The target is the protein component of ribonuclease P from the Patescibacteria group.

Target sequence: MLTRVNRLTGTGNFDRVKEEGSLFQSESFAIAILLREDEEPSRFGFIVSNKISKRANIRNKIKRILREAVKANLPELKSGFDVIFLVKKVALARQTKDIMNEVSVVFKKADLFK

Starting nanobody, numbered sequentially along the chain: DVQLVESGGGLVQPGGSLRLSCAASGRTDSIASTGWFRQAPGKAREFVVAIDLNGDTKDAVSLEGRFTISRDNAKNTVYLQINSLRPEDTAVYYCASLKRVLDEDEYKESDFDYWGQGTLVTVSS

This is the structural model for those sequences.
């Protein structure tokens, strides 16, 4: 589970990242990233729409996998970003290890590593 | 910076079919949705169909399902399959892409960030 300082909260913050952020694609999800004008810890949000699955336990499982992937990379990540994960239907068919590998790859593509 | 190039337009007989292609280049990873618009002679440009990040599609109800969008991510190409062509389908067809993630079910021309030059489809009567 991510600590509170690394959690993106608030509808306005999510909307800003969706509207102003830069998209980077993976097979199981996309990320939208937005650089803030501060040096505070980066914040991460996770969106799994009901269109992906109507079952809350399924949606929560995917969010948990992504949170663990973020946590695993966090010591090596830059500060000052707001990041949202936009989960795709393909995620339902992917193994946990594959989703976690995708997170590291997309973070590298988006230049989020120190 | 995304560049879009349409191809596949031409002259077809009524009742025929045609497949248009939209090849994207540049920063294609930034594309959230791709859509097709068309402009018939003397008319405003109108929405035809679009496909989003998840592959979910939205088409204009008035087109009666004759227009199908698909995507080949490996080729960065989006296709428009047009079936049962009618003379009123004669138009310049435009590919357009949108970098914002929209929460709405309705696509407007003003939502789209990048546009191709268009390809002409003529259906002879």
């Amino acid at each position: 589970m991510l600590t509170r300082v690394n959690r993106l909260t608030g509808t306005g913050n999510f909307d800003r990242v969706k509207e102003e952020g830069s998209l980077f694609q993976s097979e199981s999800f996309a990320i939208a990233i937005l650089l803030r004008e501060d040096e505070e810890p980066s914040r991460f949000g996770f969106i799994v729409s009901n269109k992906i699955s109507k079952r809350a336990n399924i949606r929560n499982k995917i969010k948990r996998i992504l949170r663990e992937a973020v946590k695993a990379n966090l010591p090596e990540l830059k500060s000052g970003f707001d990041v949202i994960f936009l989960v795709k239907k393909v995620a339902l068919a992917r193994q946990t290890k594959d989703i976690m590998n995708e997170v590291s790859v997309v973070f590298k593509k988006a230049d989020l590593f120190k | 910076d995304v560049q879009l190039v349409e191809s596949g337009g031409g002259l077809v007989q009524p009742g025929g079919s045609l497949r248009l292609s939209c090849a994207a280049s540049g920063r294609t990873d930034s594309i959230a949705s791709t859509g097709w618009f068309r402009q018939a002679p003397g008319k405003a440009r109108e929405f035809v169909v679009a496909i989003d990040l998840n592959g979910d599609t939205k088409d204009a109800v008035s087109l009666e399902g004759r227009f199908t969008i698909s995507r080949d991510n490996a080729k960065n190409t989006v296709y428009l399959q047009i079936n049962s062509l009618r003379p009123e389908d004669t138009a310049v067809y435009y590919c357009a892409s949108l970098k914002r993630v929209l929460d709405e079910d309705e696509y407007k021309e003003s939502d789209f960030d990048y546009w191709g030059q268009g390809t002409l489809v003529t259906v002879s009567s």

Nothing here was measured, and all structures and outcomes are computed predictions.

Round 1 puts phenylalanine in place of Val101, a residue in the binder's CDR3 that rests against Leu23 of the target. The modelled interaction gets much weaker. The variant has no reliable placement on the target, so its contacts cannot be read. A rigid aromatic ring may be too bulky for the space that valine fills beside Leu23. The starting design remains the parent sequence.

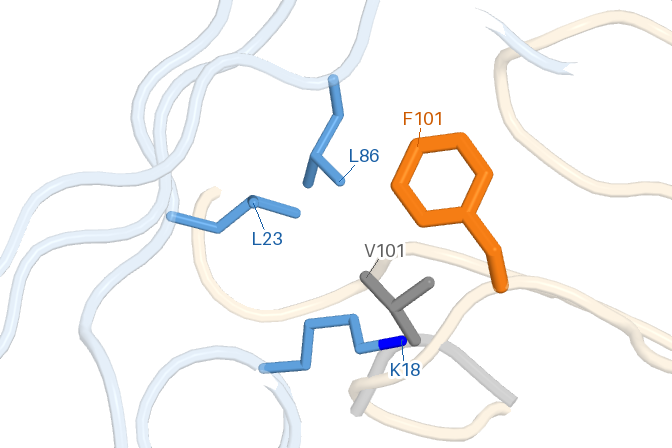
Phenylalanine in place of Val101 near target Lys18, Leu23 and Leu86, with the old side chain in gray, the new one in orange and the target's residues in blue. In every panel, a dashed line is a polar contact in that particular model; the text follows the consensus of the predictions, so the two can differ.

Round 2 tests asparagine in place of Asp29 in CDR1. The aspartate lies against target Phe24 and Gln25, hydrogen-bonds to Gln25 through its own backbone and forms a salt bridge with target Lys109. The result is a far weaker modelled interaction, and the edit is dropped. No dependable complex is predicted. Asparagine has nearly the shape of aspartate but no charge, which suggests that the pairing with Lys109 helps hold this loop on the target.

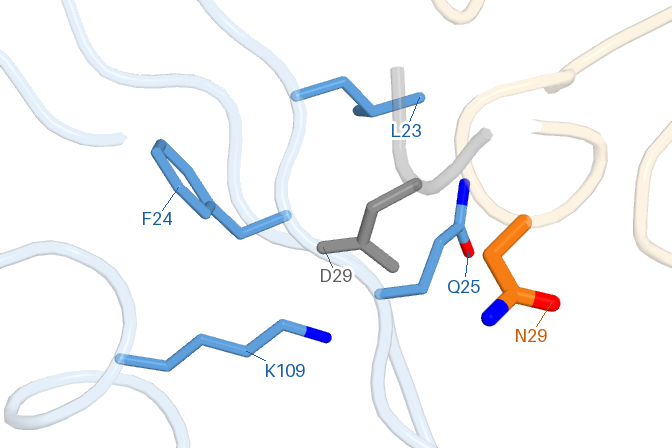
Asparagine in place of Asp29, with target Phe24, Gln25 and Lys109.

Round 3 makes two CDR1 edits, lysine in place of Arg27 and threonine in place of Ser30. Arg27 hydrogen-bonds to the backbone of target Leu23 and leans on Phe24, while Ser30 only grazes Leu23. With this pair the modelled interaction weakens sharply, and the parent sequence stands. The binding position becomes uncertain. Lysine keeps the charge but lacks the flat guanidinium group that may suit Phe24, and threonine adds a branch close to the target. Either could be responsible.

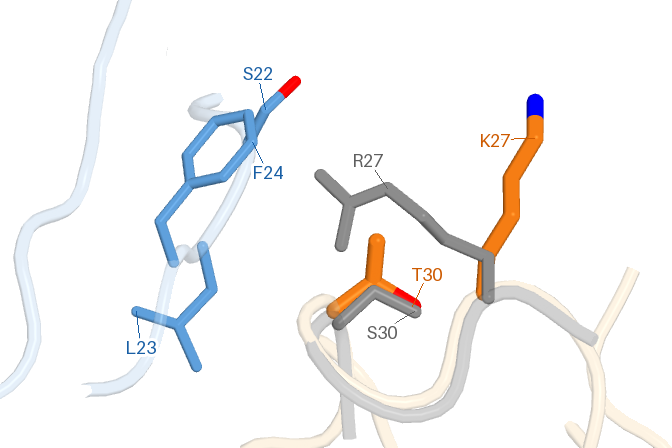
Lysine in place of Arg27 and threonine in place of Ser30, with target Ser22, Leu23 and Phe24.

Round 4 introduces tryptophan in place of Asn54 in CDR2. The asparagine touches target Lys88 and hydrogen-bonds to the backbone of Lys89. The modelled interaction gets stronger, and this variant becomes the parent sequence. Trp54 sits against target Leu86 and hydrogen-bonds to the backbone of Val87. Elsewhere, binder Asp56, previously paired with target Lys89, gains a salt bridge with Lys51. Binder Arg100 meets target Glu19, and binder Val101 forms a backbone-to-backbone hydrogen bond with target Lys18. The indole probably suits this strand because it can both cover a hydrophobic side chain and donate a hydrogen bond, and the other new contacts suggest that the whole binder seats a little differently.

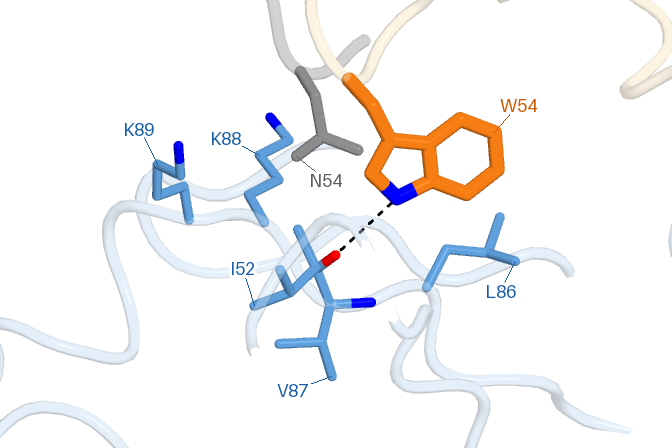
Tryptophan in place of Asn54, with target Ile52, Leu86, Val87, Lys88 and Lys89.

Round 5 combines phenylalanine in place of Leu53 with aspartate in place of Trp54. Leu53 is in marginal contact with target Leu23, Leu86 and Lys88, and Trp54 engages Leu86 and the Val87 backbone. A large weakening of the modelled interaction follows, so neither edit is kept. The variant finds no convincing orientation on the target. Exchanging the indole for a small, charged group beside Leu86 is a plausible cause, although the two edits are not separated.

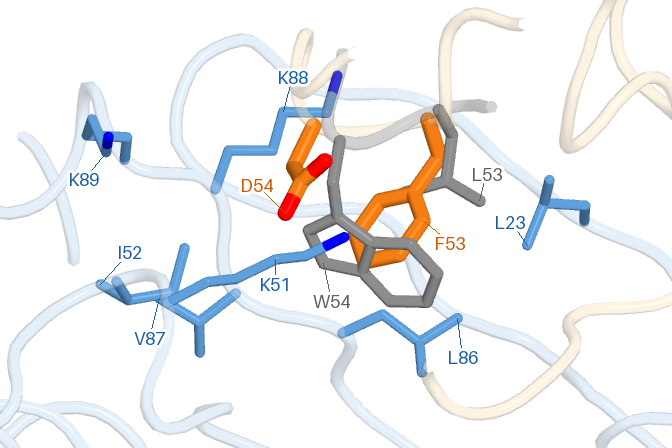
Phenylalanine in place of Leu53 and aspartate in place of Trp54, with target Leu23, Leu86, Val87 and Lys88.

Round 6 places alanine in place of Ser33 in CDR1 and lysine in place of Glu104 in CDR3. Neither original residue has a lasting contact with the target. Together the edits make the modelled interaction stronger, and both enter the parent sequence. The new side chains also stay clear of the target. Binder Val101 loses its contact with target Leu23, and binder Asp103 loses both a salt bridge with target Lys18 and an unfavorable approach to target Asp15. A shift in CDR3 may be involved, but these contacts do not clearly explain the gain or assign it to one edit.

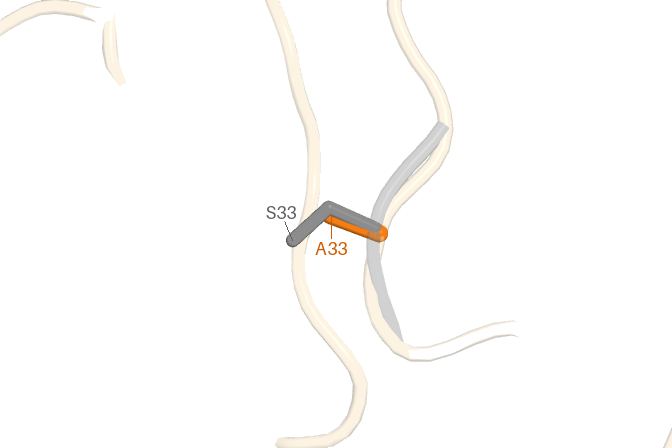
Alanine in place of Ser33, with no target residue near enough to be drawn.

Round 7 tries leucine in place of Ala32 in CDR1 and tyrosine in place of Leu53 in CDR2. Ala32 brushes target Leu23, and Leu53 lightly touches Leu23, Gln25, Leu86 and Lys88. The modelled interaction is far weaker than that of the parent sequence, which is retained. The prediction settles on no trustworthy arrangement. Both edits add bulk near Leu23, so crowding is possible, though it cannot be traced to either one.

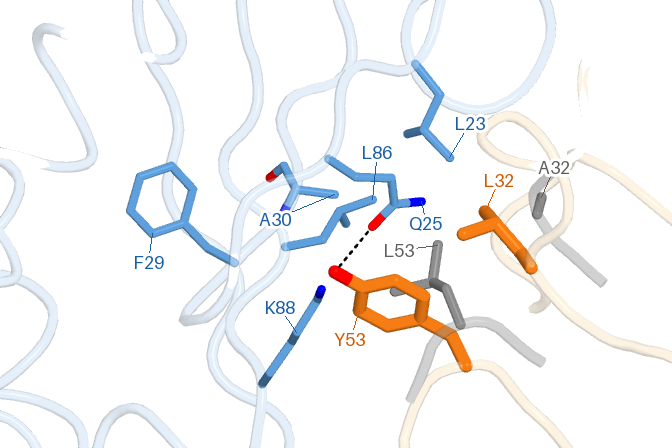
Leucine in place of binder Ala32 and tyrosine in place of Leu53, with target Leu23, Gln25, Leu86 and Lys88.

Round 8 has phenylalanine in place of Arg27 and glutamate in place of Asp29. Arg27 contacts target Phe24 and the Leu23 backbone. Asp29 touches Phe24 and Gln25, makes hydrogen bonds with Gln25 and pairs with Lys109. The modelled interaction again gets much weaker, and both edits are discarded. Glu29 keeps the Gln25 contacts and the salt bridge but leaves Phe24, while Phe27 makes no persistent contact. The loss may reflect both positions letting go of Phe24, and retaining the negative charge is not enough in this pair.

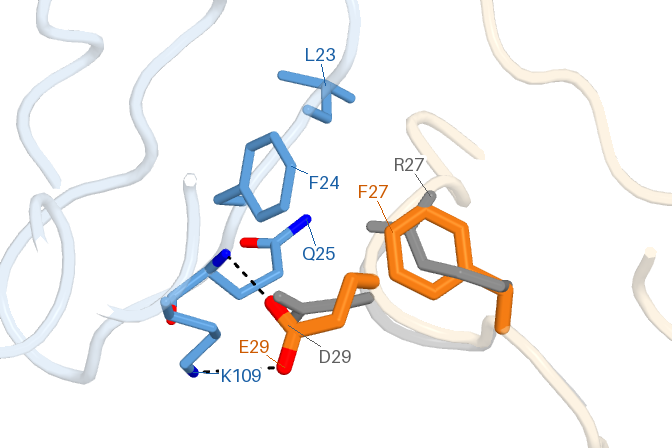
Phenylalanine in place of Arg27 and glutamate in place of Asp29, with target Leu23, Phe24, Gln25 and Lys109.

Round 9 pairs tyrosine in place of Asp29 with asparagine in place of Leu53. Asp29 engages target Phe24, Gln25 and Lys109, whereas Leu53 only skims Leu23, Gln25, Leu86 and Lys88. The pair greatly weakens the modelled interaction and is not carried forward. No credible binding position emerges. Tyrosine removes the charge facing Lys109, as asparagine did in round 2, which may be sufficient explanation. A polar group at position 53, among the target's leucines, could add to the cost.

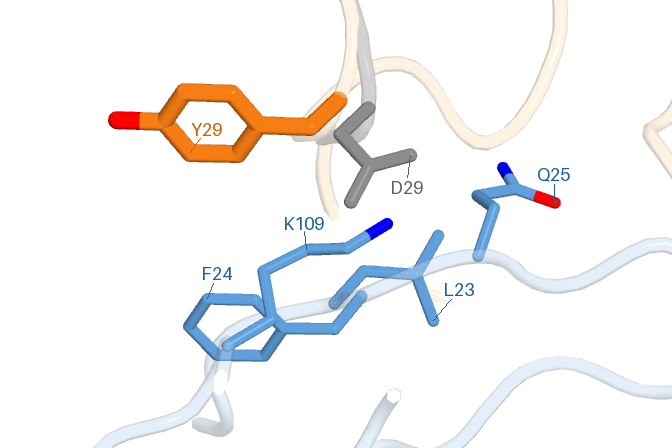
Tyrosine in place of Asp29, with the variant laid onto the earlier design's pose beside target Phe24, Gln25 and Lys109.

Round 10 examines leucine in place of Asp56, the CDR2 residue that forms a salt bridge with target Lys51. The modelled interaction gets weaker, and the parent sequence keeps its aspartate. Leu56 rests against Lys51, and binder Trp54 gains a contact with target Ile52. For leucine, these nonpolar contacts apparently fall short of replacing the charge pair.

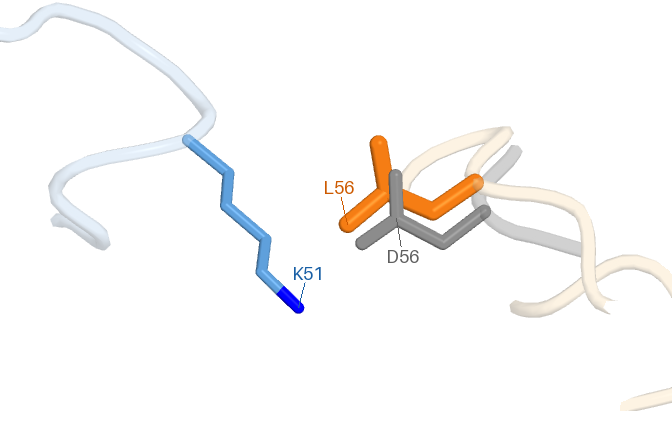
Leucine in place of Asp56, with target Lys51.

Round 11 puts isoleucine in place of Arg100, which lies along target Glu19 from CDR3. This leaves the modelled interaction much weaker, and the edit is rejected. The binder can no longer be placed with confidence. A long, positively charged side chain probably suits the acidic helix residue better than a short, branched hydrocarbon, although the edit could also alter the shape of the loop.

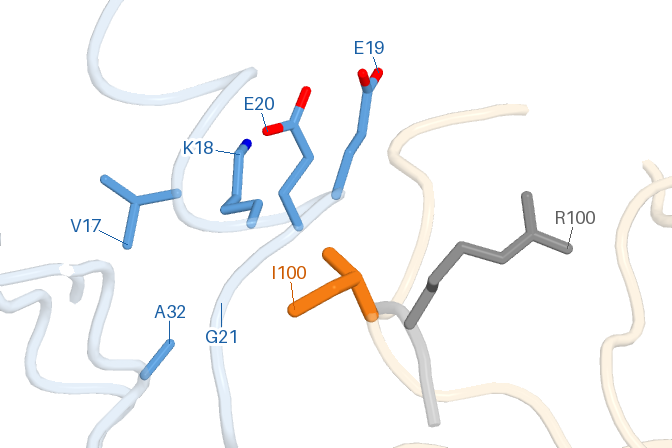
Isoleucine in place of Arg100, with target Val17, Lys18, Glu19 and Glu20.

Round 12 brings aspartate in place of Gly55 in CDR2 and tyrosine in place of Glu106 in CDR3. Neither position holds a consistent contact with the target. The modelled interaction gets stronger, and the parent sequence takes up both edits. Asp55 and Tyr106 form no regular target contacts either, so the contacts leave this gain unexplained. An indirect effect on loop shape or electrostatics is possible, and the share of each edit is unknown.

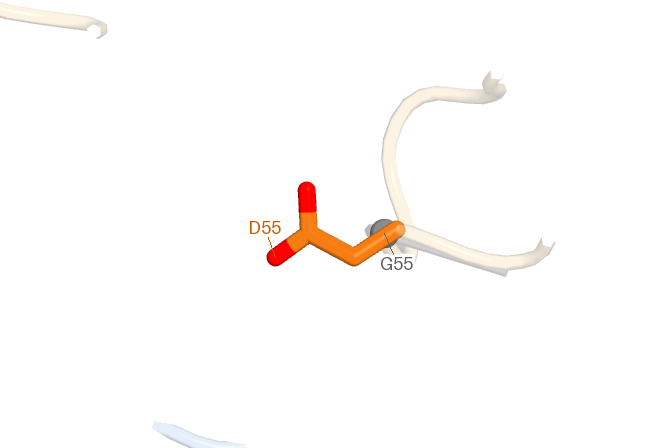
Aspartate in place of Gly55, with no target residue within drawing range.

Round 13 tests phenylalanine in place of Trp54 and arginine in place of Asp56. Trp54 covers target Leu86 and bonds to the Val87 backbone, while Asp56 lies against Lys51 and pairs with its charge. The outcome is a weaker modelled interaction, leaving the parent sequence as it is. Phe54 touches Leu86 and Val87 but cannot make the indole's hydrogen bond, and Arg56 brings a positive charge close to Lys51. Both the missing bond and the repulsion could contribute.

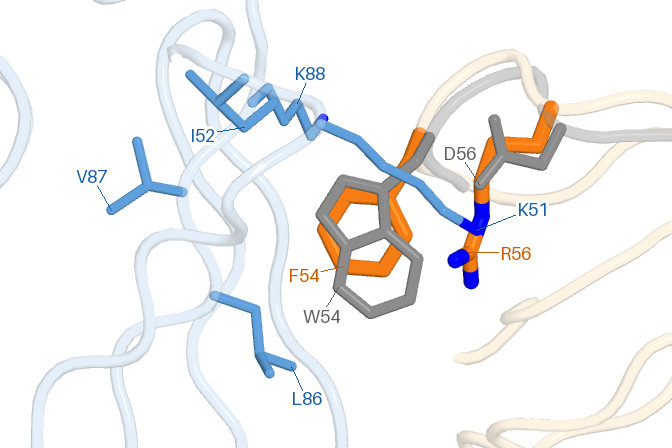
Phenylalanine in place of Trp54 and arginine in place of Asp56, with target Lys51, Leu86 and Val87.

Round 14 uses phenylalanine in place of both Arg27 and Leu53. Arg27 meets target Phe24 and the Leu23 backbone, and Leu53 makes slight contact with Leu23, Gln25 and Lys88. The modelled interaction is about unchanged, and the parent sequence is kept. Phe27 rests on Phe24 without the hydrogen bond, while Phe53 fits against target Leu23, Ala30 and Leu86. The added packing may offset the lost bond. Both edits are tolerated here, which suggests that the losses in rounds 5 and 8 owe more to their partner edits or to the combinations.

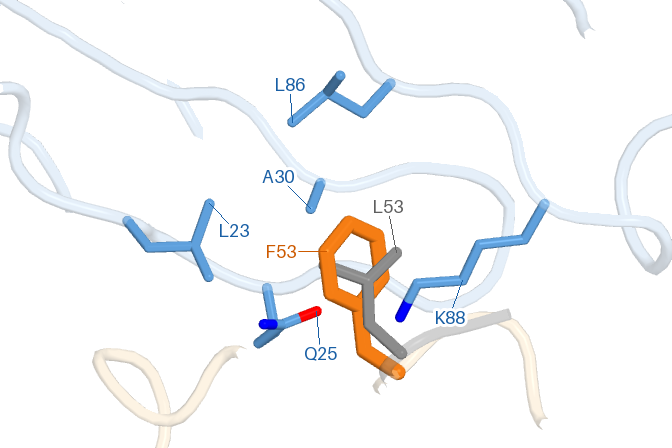
Phenylalanine in place of Leu53, with target Leu23, Gln25, Ala30, Leu86 and Lys88.

Round 15 combines isoleucine in place of Arg27 with methionine in place of Val101. Arg27 still contacts target Leu23 and Phe24. In the current parent sequence, Val101 touches target Lys18 and Leu23 and shares a backbone hydrogen bond with Lys18. The modelled interaction weakens by a large margin, and neither edit is adopted. Met101 keeps the valine's contacts and also reaches Leu86, but Ile27 has no stable hold on the target. The lost CDR1 contacts are a likely cause, though a cost from the larger side chain at position 101 cannot be excluded.

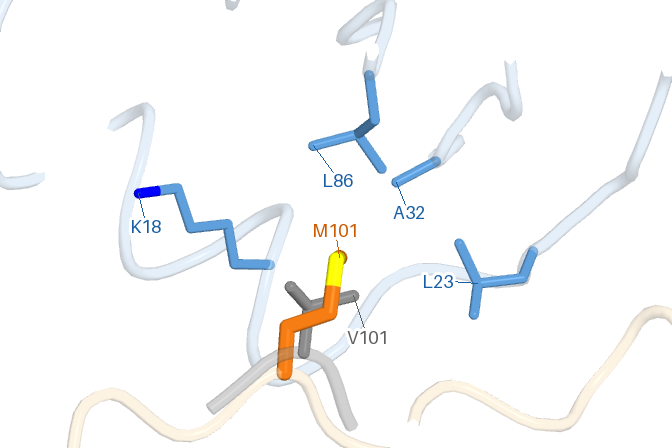
Methionine in place of Val101, with target Lys18, Leu23 and Leu86.

Round 16 tries phenylalanine in place of Asp56, which touches target Lys51 and forms a salt bridge with it. The modelled interaction stays about level, and the edit is not taken up. Phe56 lies against Lys51, and binder Trp54 gains contact with target Ile52. An aromatic face may compensate for the salt bridge better than leucine does, perhaps through a cation–π interaction, although the two were tested in different parent sequences.

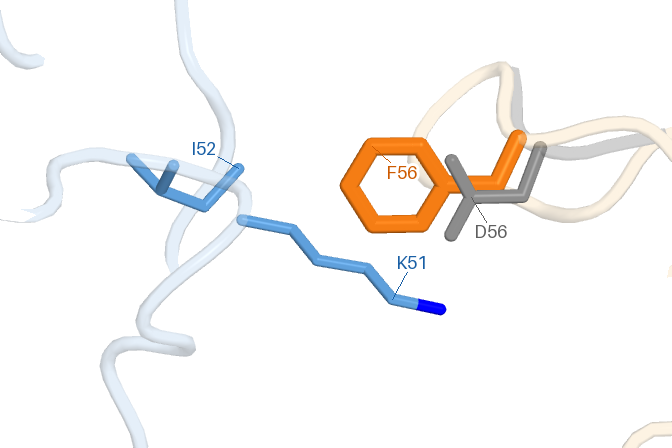
Phenylalanine in place of Asp56, with target Lys51 and Ile52.

The best design overall is the parent sequence from round 12. It carries alanine in place of Ser33, tryptophan in place of Asn54, aspartate in place of Gly55, lysine in place of Glu104 and tyrosine in place of Glu106. Its modelled interaction is far stronger than that of the starting design, and its interface is predicted with confidence.

Final sequence: DVQLVESGGGLVQPGGSLRLSCAASGRTDSIAATGWFRQAPGKAREFVVAIDLWDDTKDAVSLEGRFTISRDNAKNTVYLQINSLRPEDTAVYYCASLKRVLDKDYYKESDFDYWGQGTLVTVSS

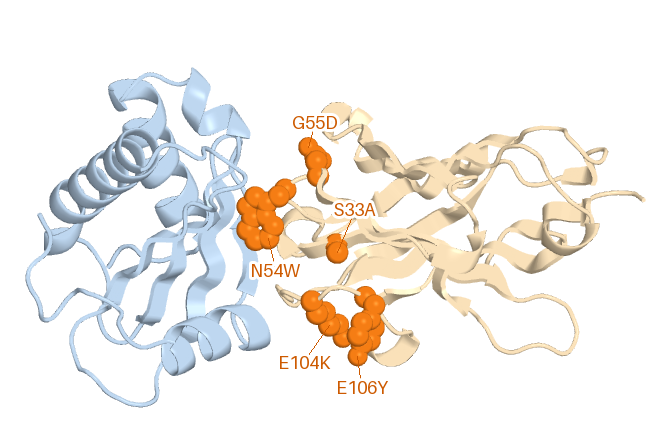
The whole final complex, with the target in pale blue, the binder in pale orange and the side chains that differ from the start as orange spheres.

The predictions favor a binder that grips the target's Leu23 to Gln25 strand with CDR1. Position 29 does best as aspartate, touching Phe24 and pairing with Lys109, while the backbones of binder Asp29 and Ile31 hydrogen-bond to Gln25. Position 27 favors a flat group against Phe24: arginine, or phenylalanine when position 53 is also phenylalanine. In CDR2, the clearest single gain comes from tryptophan at position 54, which covers target Leu86 and bonds to the Val87 backbone. Position 56 faces target Lys51 and accepts aspartate or phenylalanine. In CDR3, the predictions favor arginine at position 100 beside target Glu19 and a compact valine at position 101 against Lys18 and Leu23. The edits at positions 33, 55, 104 and 106 help as pairs without steady contacts of their own.

The predictions argue against removing the charge at position 29 and against leucine at 56, isoleucine at 100 or phenylalanine at 101. With less certainty, because these were paired edits, they also disfavor isoleucine or lysine at 27, aspartate at 54 and a positive charge facing target Lys51, which binder Lys58 already approaches in the final design.